# Mutating a nanobody against an HNH endonuclease signature motif protein, trial by trial

The target is an HNH endonuclease signature motif containing protein from Bacillaceae.

Target sequence: MKFYQLKRKKKKHKISEVERDRCKSYFYYGCAYCGLSEIDHFKVNNQKLHLDHVDPSGANDLSNNVPACKSCNSSKGTNSLYSWYLNKSFYRLERYDLLLKWLNEDYKIALE

Starting nanobody, numbered sequentially along the chain: EVQLVESGGGLVQAGGSLRLSCVASGIKYPSFYMAWYRQPPGNERDWVATIGFNRTKYADSVKGRFTVSRDNAKNTLYLQMNSLEPEDTATYYCWDALNEIWGQGTLVTVSS

Here is the predicted structure of the unmutated complex.
């Protein structure tokens, strides 16, 4: 009993396929920052959207992950969301509000 | 396997209404994101409406006329189409994002 529980980490750091779907669904299967759809992203980059850490030093779970296109991920780098996003030409208040709702609360609805 | 079957298409006069259904079968993990697309004769497939996480989004050309909804108990996605115009003539497809599948489509023809 104790060996089994000690070998299994109690913290969940891996986002499941279902949780990934729920996260992407929350953002309309598009980049949380610029709105580029995953379908269109795939046409250009031959890749699906990745879930990227909003705070690079933050948690490894849904509370710190959003779907991002390759361009936004590269542009943001290690910068904070606030300082980076508000200066972007594609900034939209409604997207920023959705990001904050997800990061602060709504990610919990997507948990298994 | 997951299979999507659209129904409810047909011939209707301009100004009329139709309700499309997309019934999903064999679903073990239904996507939180489903969408309607349409392919007008001789044209590319265009996005029409999306439902994800209980939020809906519409192409500008159909806002106020079309309504997407979902009945999770029946595994069915609906598209209510009102005030139909000849430009709405197309084969309508549903899409399930997690399972990456399309239905076979249902033809809608709007006569003047």
């Amino acid at each position: 009993m104790k060996f089994y529980q000690l070998k299994r980490k109690k913290k969940k750091h891996k986002i499941s396929e279902v949780e990934r779907d729920r996260c992407k669904s929350y953002f309309y299967y598009g980049c949380a920052y610029c709105g580029l759809s995953e379908i269109d992203h795939f046409k250009v980059n031959n890749q699906k959207l990745h879930l990227d850490h909003v705070d690079p030093s933050g948690a490894n779970d849904l509370s710190n992950n959003v779907p991002a296109c390759k361009s936004c991920n590269s542009s943001k780098g290690t910068n904070s969301l606030y300082s980076w996003y508000l200066n972007k030409s594609f900034y939209r208040l409604e997207r920023y509000d959705l990001l904050l709702k997800w990061l602060n609360e709504d990610y919990k609805i997507a948990l298994e | 396997e997951v299979q999507l079957v659209e129904s409810g298409g047909g011939l209707v006069q301009a100004g009329g209404s139709l309700r499309l259904s997309c019934v999903a079968s064999g679903i073990k993990y239904p996507s939180f994101y489903m969408a309607w697309y349409r392919q007008p004769p001789g044209n590319e497939r265009d996005w029409v409406a999306t439902i994800g996480f209980n939020r809906t989004k519409y192409a500008d050309s159909v806002k106020g006329r079309f309504t997407v909804s979902r009945d999770n108990a029946k595994n069915t996605l609906y598209l209510q189409m009102n005030s139909l115009e000849p430009e709405d003539t197309a084969t309508y497809y549903c899409w399930d994002a997690l399972n990456e599948i399309w239905g076979q489509g249902t033809l809608v023809t709007v006569s003047s």

Every structure and every binding outcome below is a computer prediction, not a laboratory measurement.

## Trial 1: tyrosine 33 to phenylalanine

Tyr33 sits in the nanobody's CDR1. It packs against the target's Ser25, Tyr28 and Tyr29, and its backbone hydrogen-bonds to Ser25. The mutation removes only the ring's hydroxyl. The reference, meaning the best design so far, is here the starting nanobody.

For tyrosine 33 to phenylalanine, binding to the target is predicted to be higher, so Phe33 joins the reference. Its listed contacts are the same as before, so they don't explain the gain. They do suggest that the ring matters more here than the hydroxyl.

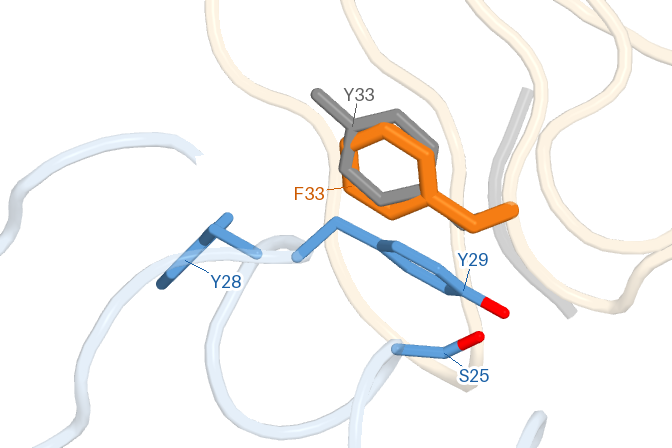
Tyrosine 33 to phenylalanine, with the old side chain in gray, the new one in orange and the target's Ser25, Tyr28 and Tyr29 in blue. Each close-up shows one of several predicted models, with close polar atoms joined by dashes; the text follows the consensus of the predictions, so the two can differ.

## Trial 2: serine 31 to arginine, with phenylalanine 53 to glutamate

Ser31, in CDR1, hydrogen-bonds to the target's Asp21. Phe53, in CDR2, lies against the target's Arg22, Tyr26 and Ile109.

Status of this pair: predicted affinity is far below that of the reference, which stays as it was. The model doesn't settle on a reliable binding pose, so there are no new contacts to read. Glu53 probably hurts by putting a charge where an aromatic ring met Tyr26 and Ile109, but the trial can't separate it from Arg31.

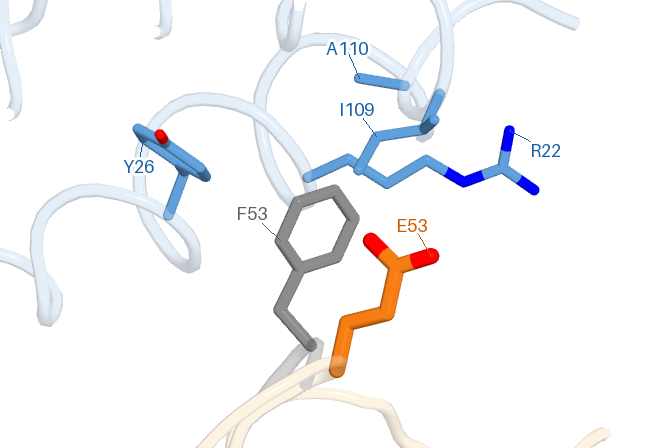
Phenylalanine 53 to glutamate, laid onto the earlier design's pose, near the target's Arg22, Tyr26, Ile109 and Ala110.

## Trial 3: phenylalanine 33 to valine, with arginine 55 to lysine

Phe33 still has the Ser25, Tyr28 and Tyr29 contacts described above. Arg55, in CDR2, packs on the target's Tyr26 and Tyr28, and its side chain hydrogen-bonds to Tyr28 and to the backbone of Tyr26.

The predicted binding change for this pair is a large decrease, and neither mutation is kept. The placement is too uncertain to give new contacts. Valine has no aromatic ring, and lysine keeps arginine's charge but can form fewer hydrogen bonds. Either loss could be responsible.

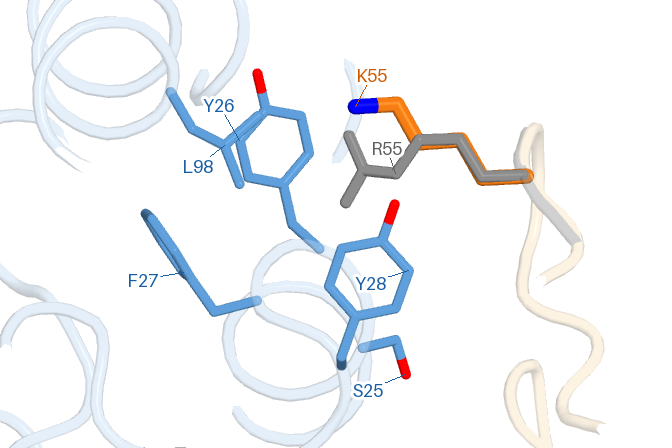
Arginine 55 to lysine, laid onto the earlier design's pose, near the target's Tyr26, Tyr28 and neighboring residues.

## Trial 4: tyrosine 29 to isoleucine

Tyr29 of the nanobody, at the start of CDR1, touches the target's Val18. This mutation swaps a large aromatic side chain for a smaller, purely aliphatic one.

For tyrosine 29 to isoleucine, predicted binding to the target is higher, and Ile29 enters the reference alongside Phe33. The new side chain still rests on Val18. A likely reason is that two greasy aliphatic side chains suit each other.

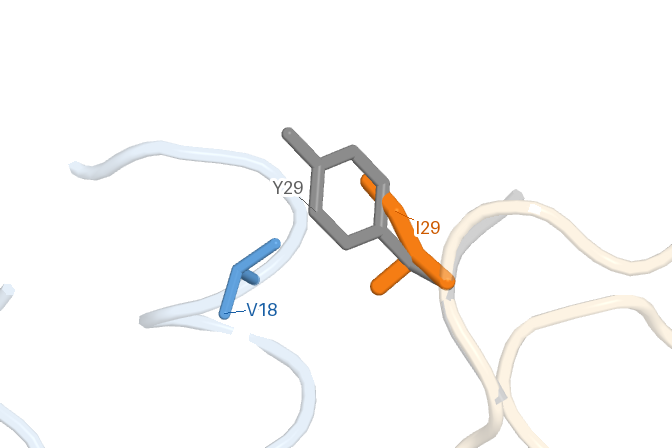
Tyrosine 29 to isoleucine, beside the target's Val18.

## Trial 5: lysine 57 to isoleucine, with leucine 98 to valine

Lys57, in CDR2, lies along the target's Tyr28. Leu98, in CDR3, contacts the target's Glu17 and Asp21.

Status of this pair: predicted affinity is greatly diminished versus the reference, which doesn't change. No dependable pose comes out, so the contacts can't be compared. Isoleucine gives up lysine's charge and valine is shorter than leucine, but nothing here shows which change matters more.

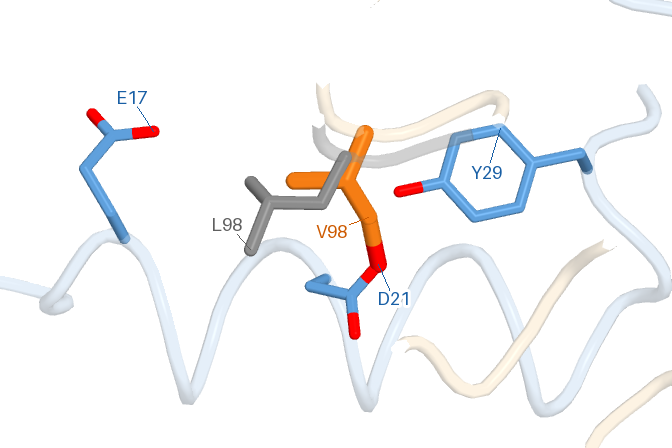
Leucine 98 to valine, near the target's Glu17, Asp21 and Tyr29.

## Trial 6: alanine 97 to glycine

Ala97, in CDR3, packs its small side chain against the target's Tyr29. Glycine removes that side chain altogether.

The predicted binding change for alanine 97 to glycine is a large decrease, so Ala97 stays. Gly97 keeps only marginal contact with Tyr29 and Asp21, and the nanobody's Glu100 now lies near the target's Glu38, a like charge. The missing methyl group probably costs packing on Tyr29.

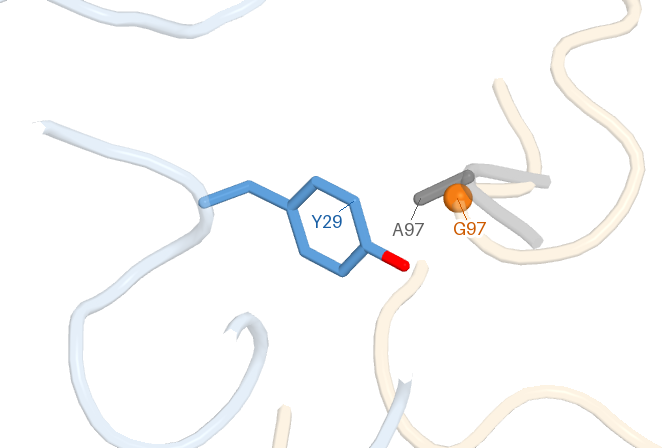
Alanine 97 to glycine, next to the target's Tyr29.

## Trial 7: phenylalanine 32 to tryptophan, with leucine 98 to phenylalanine

Phe32, in CDR1, packs on the target's Arg22, and its backbone hydrogen-bonds to Asp21. Leu98 touches Glu17 and Asp21. Both mutations enlarge the side chain.

For this pair, predicted binding to the target is about steady, and the reference is left alone. Trp32 reaches Ile109 as well as Arg22, and Phe98 adds Val18. Against that, the backbone bond from residue 32 disappears, as do Ser31's hydrogen bond to Asp21 and Phe53's contact with Arg22. The gains and losses may roughly cancel.

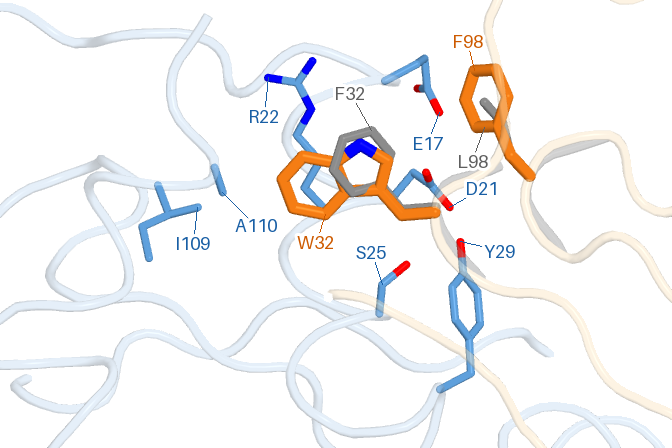
Phenylalanine 32 to tryptophan and leucine 98 to phenylalanine, among target residues including Asp21, Arg22 and Ile109.

## Trial 8: serine 31 to glutamate, with leucine 98 to phenylalanine

Ser31 hydrogen-bonds to the target's Asp21, and Leu98 contacts Glu17 and Asp21. Phenylalanine at 98 returns, this time with an acid at 31.

Status of this pair: predicted affinity falls far below the reference, and neither mutation is adopted. Glu31 forms a salt bridge with Arg22, and Phe98 still touches Glu17 and Asp21. However, Ile29 loses Val18, and Phe32 loses both Asp21 and Arg22. Repulsion between Glu31 and the acidic Asp21 may contribute.

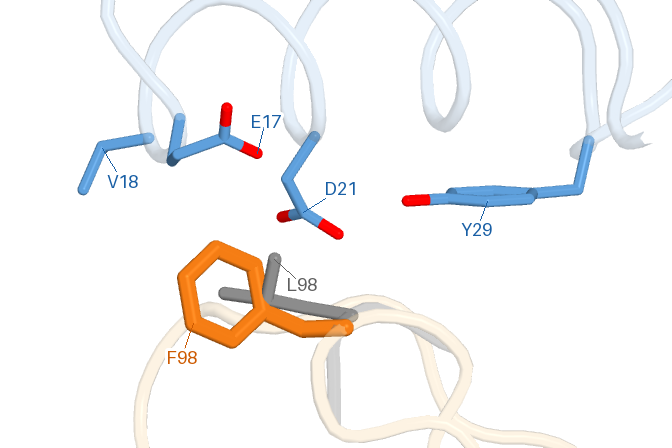
Leucine 98 to phenylalanine, near the target's Glu17, Val18, Asp21 and Tyr29.

## Trial 9: arginine 55 to phenylalanine

In the current reference, Arg55 packs on Tyr26 and Tyr28 and hydrogen-bonds to the backbone of Tyr26. This mutation tests the position alone, trading a charged side chain for an aromatic one.

The predicted binding change for arginine 55 to phenylalanine is a large decrease, so Arg55 stays. The model gives no trustworthy pose. Phenylalanine could still pack against tyrosines, but its side chain can't replace the hydrogen bond, which probably matters.

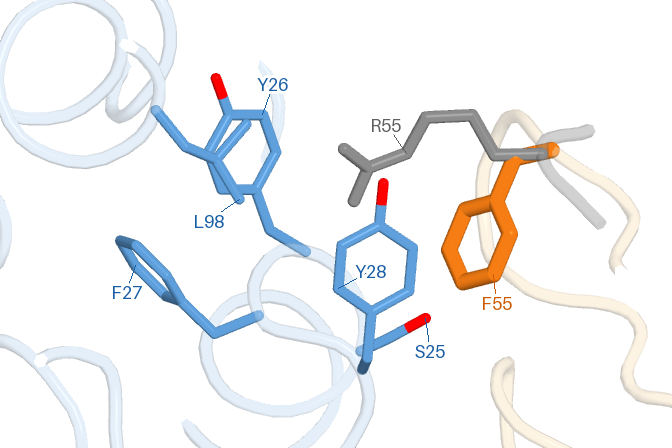
Arginine 55 to phenylalanine, near the target's Tyr26, Phe27, Tyr28 and neighboring residues.

## Trial 10: phenylalanine 33 to histidine

Phe33 packs on Ser25, Tyr28 and Tyr29. Histidine keeps a ring, but a smaller and more polar one.

For phenylalanine 33 to histidine, binding to the target is predicted to be lower, and the reference keeps Phe33. His33 touches the same three residues and hydrogen-bonds to Ser25. Nearby, Phe53 gains a backbone hydrogen bond to Ser25 and contact with Ala110, but stops packing on Ser25 and Tyr26. The polar ring is probably a poorer match for the two tyrosines.

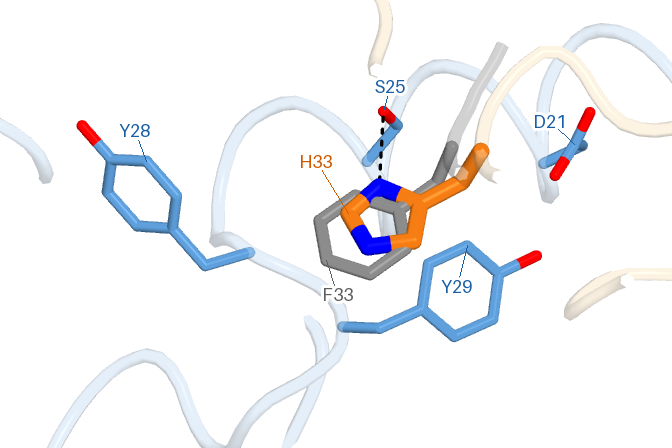
Phenylalanine 33 to histidine, near the target's Asp21, Ser25, Tyr28 and Tyr29.

## Trial 11: lysine 57 to aspartate, with glutamate 100 to aspartate

Lys57 packs on Tyr28. Glu100, in CDR3, forms a salt bridge with the target's Lys48.

Status of this pair: predicted affinity is diminished versus the reference, which carries on unchanged. Asp57 hardly meets Tyr28, and Asp100 touches Lys48 without the salt bridge. Arg55 also loses its contacts with Tyr26. Both new side chains are shorter than the old ones, which probably weakens their reach, though their effects can't be separated.

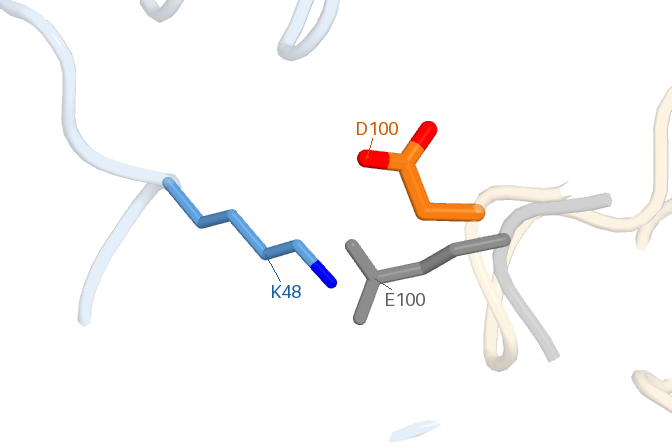
Glutamate 100 to aspartate, beside the target's Lys48.

## Trial 12: phenylalanine 33 to leucine

Phe33 is mutated alone again, this time to a greasy side chain without a ring. The contacts at stake are Ser25, Tyr28 and Tyr29.

The predicted binding change for phenylalanine 33 to leucine is a large decrease, and Phe33 remains. No firm pose emerges. Since leucine is hydrophobic too, the likely loss is aromatic packing against the tyrosines.

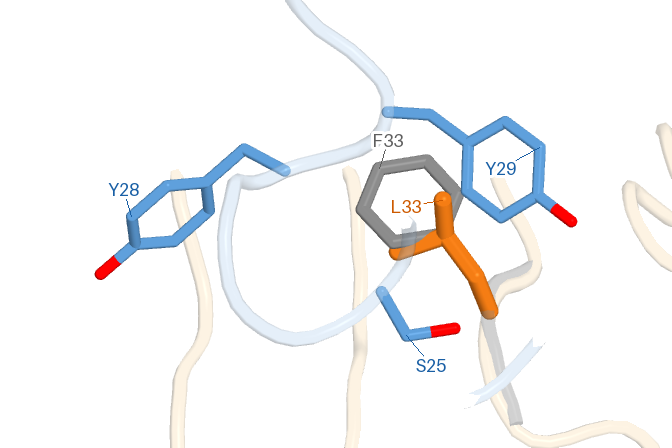
Phenylalanine 33 to leucine, laid onto the earlier design's pose, near the target's Ser25, Tyr28 and Tyr29.

## Trial 13: phenylalanine 32 to isoleucine, with phenylalanine 53 to histidine

Phe32 packs on Arg22 and makes its backbone hydrogen bond to Asp21. Phe53 covers Arg22, Ser25, Tyr26 and Ile109.

For this pair, binding to the target is predicted to be much lower, and both phenylalanines stay. The predicted placement is unreliable, so no contacts can be compared. One aromatic ring is lost and another becomes more polar, and either could be to blame.

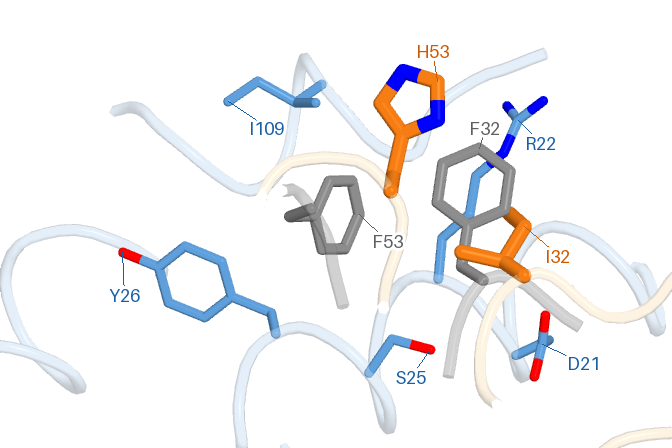
Phenylalanine 32 to isoleucine and phenylalanine 53 to histidine, near the target's Asp21, Arg22, Tyr26 and Ile109.

## Trial 14: glycine 52 to threonine, with phenylalanine 53 to tyrosine

Gly52, in CDR2, has no steady contact with the target. Its neighbor Phe53 packs on Arg22, Ser25, Tyr26 and Ile109.

Status of this pair: predicted affinity improves over the reference, and both mutations are carried forward. Thr52 hydrogen-bonds to the backbone of Ser25 and packs on Tyr28. Tyr53 hydrogen-bonds to the backbone of Arg22 and still covers Ser25, Tyr26 and Ile109. The added hydroxyls probably help, though their shares are unknown.

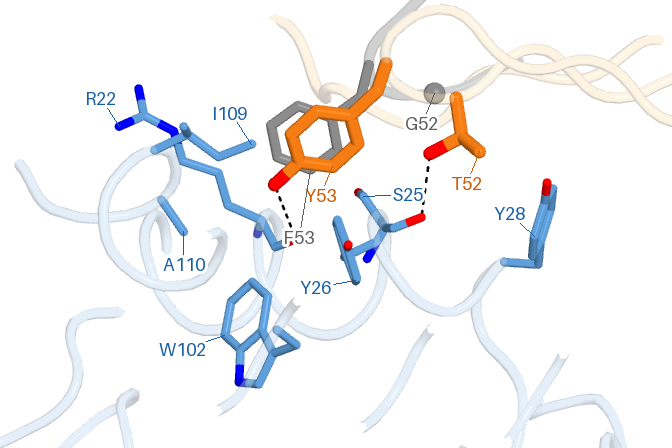
Glycine 52 to threonine and phenylalanine 53 to tyrosine, among target residues including Arg22, Ser25, Tyr26 and Tyr28.

## Trial 15: alanine 97 to glycine

This mutation comes back, now in a reference that carries Thr52 and Tyr53. Ala97 still packs on the target's Tyr29.

The predicted binding change for alanine 97 to glycine is a large decrease, so alanine is retained. This time the model finds no convincing pose at all. Losing the methyl group remains the simplest explanation.

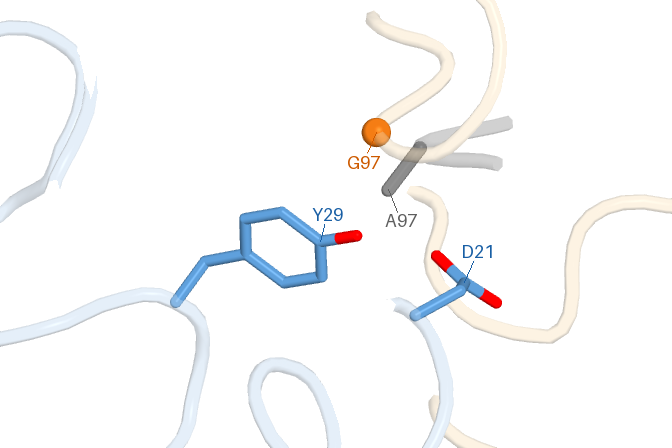
Alanine 97 to glycine in the later reference, near the target's Asp21 and Tyr29.

## Trial 16: serine 31 to alanine, with phenylalanine 33 to tyrosine

Ser31 hydrogen-bonds to Asp21, and alanine can't do so through its side chain. Phe33 packs on Ser25, Tyr28 and Tyr29, and the second mutation restores the original tyrosine.

For this pair, predicted binding to the target is higher, and both mutations join the reference. Ala31 has no steady contact. Tyr33 keeps its packing but not the backbone bond to Ser25. Trp95 regains Ile39, while Phe32 and Leu98 lose backbone bonds to Asp21. On balance, the contacts don't explain the gain.

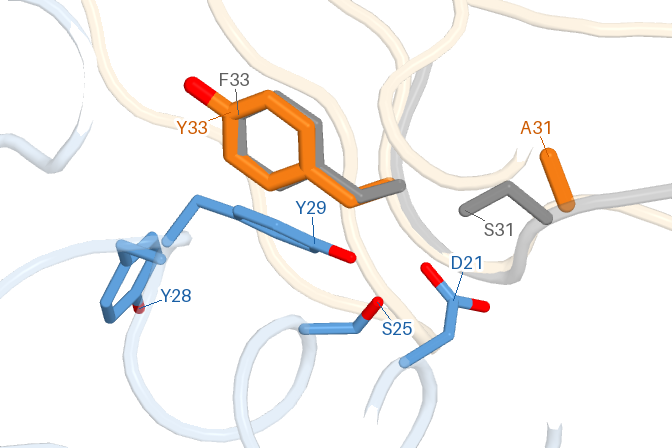
Serine 31 to alanine and phenylalanine 33 to tyrosine, near the target's Asp21, Ser25, Tyr28 and Tyr29.

## The final design

The design from trial 16 is the overall best, with predicted binding far better than the start. It carries Ile29, Ala31, Thr52 and Tyr53, and position 33 is tyrosine again.

Final nanobody sequence: EVQLVESGGGLVQAGGSLRLSCVASGIKIPAFYMAWYRQPPGNERDWVATITYNRTKYADSVKGRFTVSRDNAKNTLYLQMNSLEPEDTATYYCWDALNEIWGQGTLVTVSS

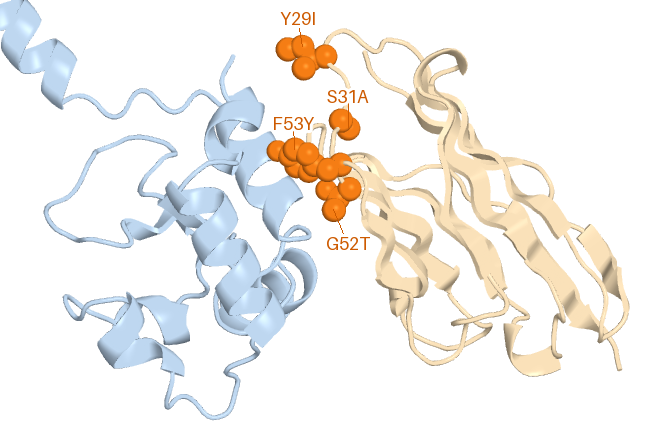
The whole final complex, with the target in pale blue, the nanobody in pale orange and the side chains that differ from the start as orange spheres.

## What this target wants from a binder

The predictions favor an aromatic side chain at position 33, facing the target's Ser25, Tyr28 and Tyr29. Phenylalanine and tyrosine each appear in improved designs, whereas histidine and leucine alone both lower predicted binding. Position 55 wants arginine, which bonds to and packs on Tyr26 and Tyr28. Position 97 wants at least alanine's methyl group against Tyr29, since glycine fails in two backgrounds.

Isoleucine suits position 29. At 53, tyrosine looks best, but it was tested only together with Thr52, just as glutamate and histidine were tested only with other mutations. The evidence is also shared for keeping Lys57 on Tyr28 and Glu100 in its salt bridge with Lys48.

Near Asp21, the hydrogen bond from Ser31 seems dispensable, while arginine or glutamate at 31 appears only in pairs that do much worse. Leu98 tolerates phenylalanine in one pairing but not in another. Overall, the predictions favor aromatic rings and well-placed hydrogen bonds against the target's tyrosine-rich surface, and they warn against trimming the side chains that reach it.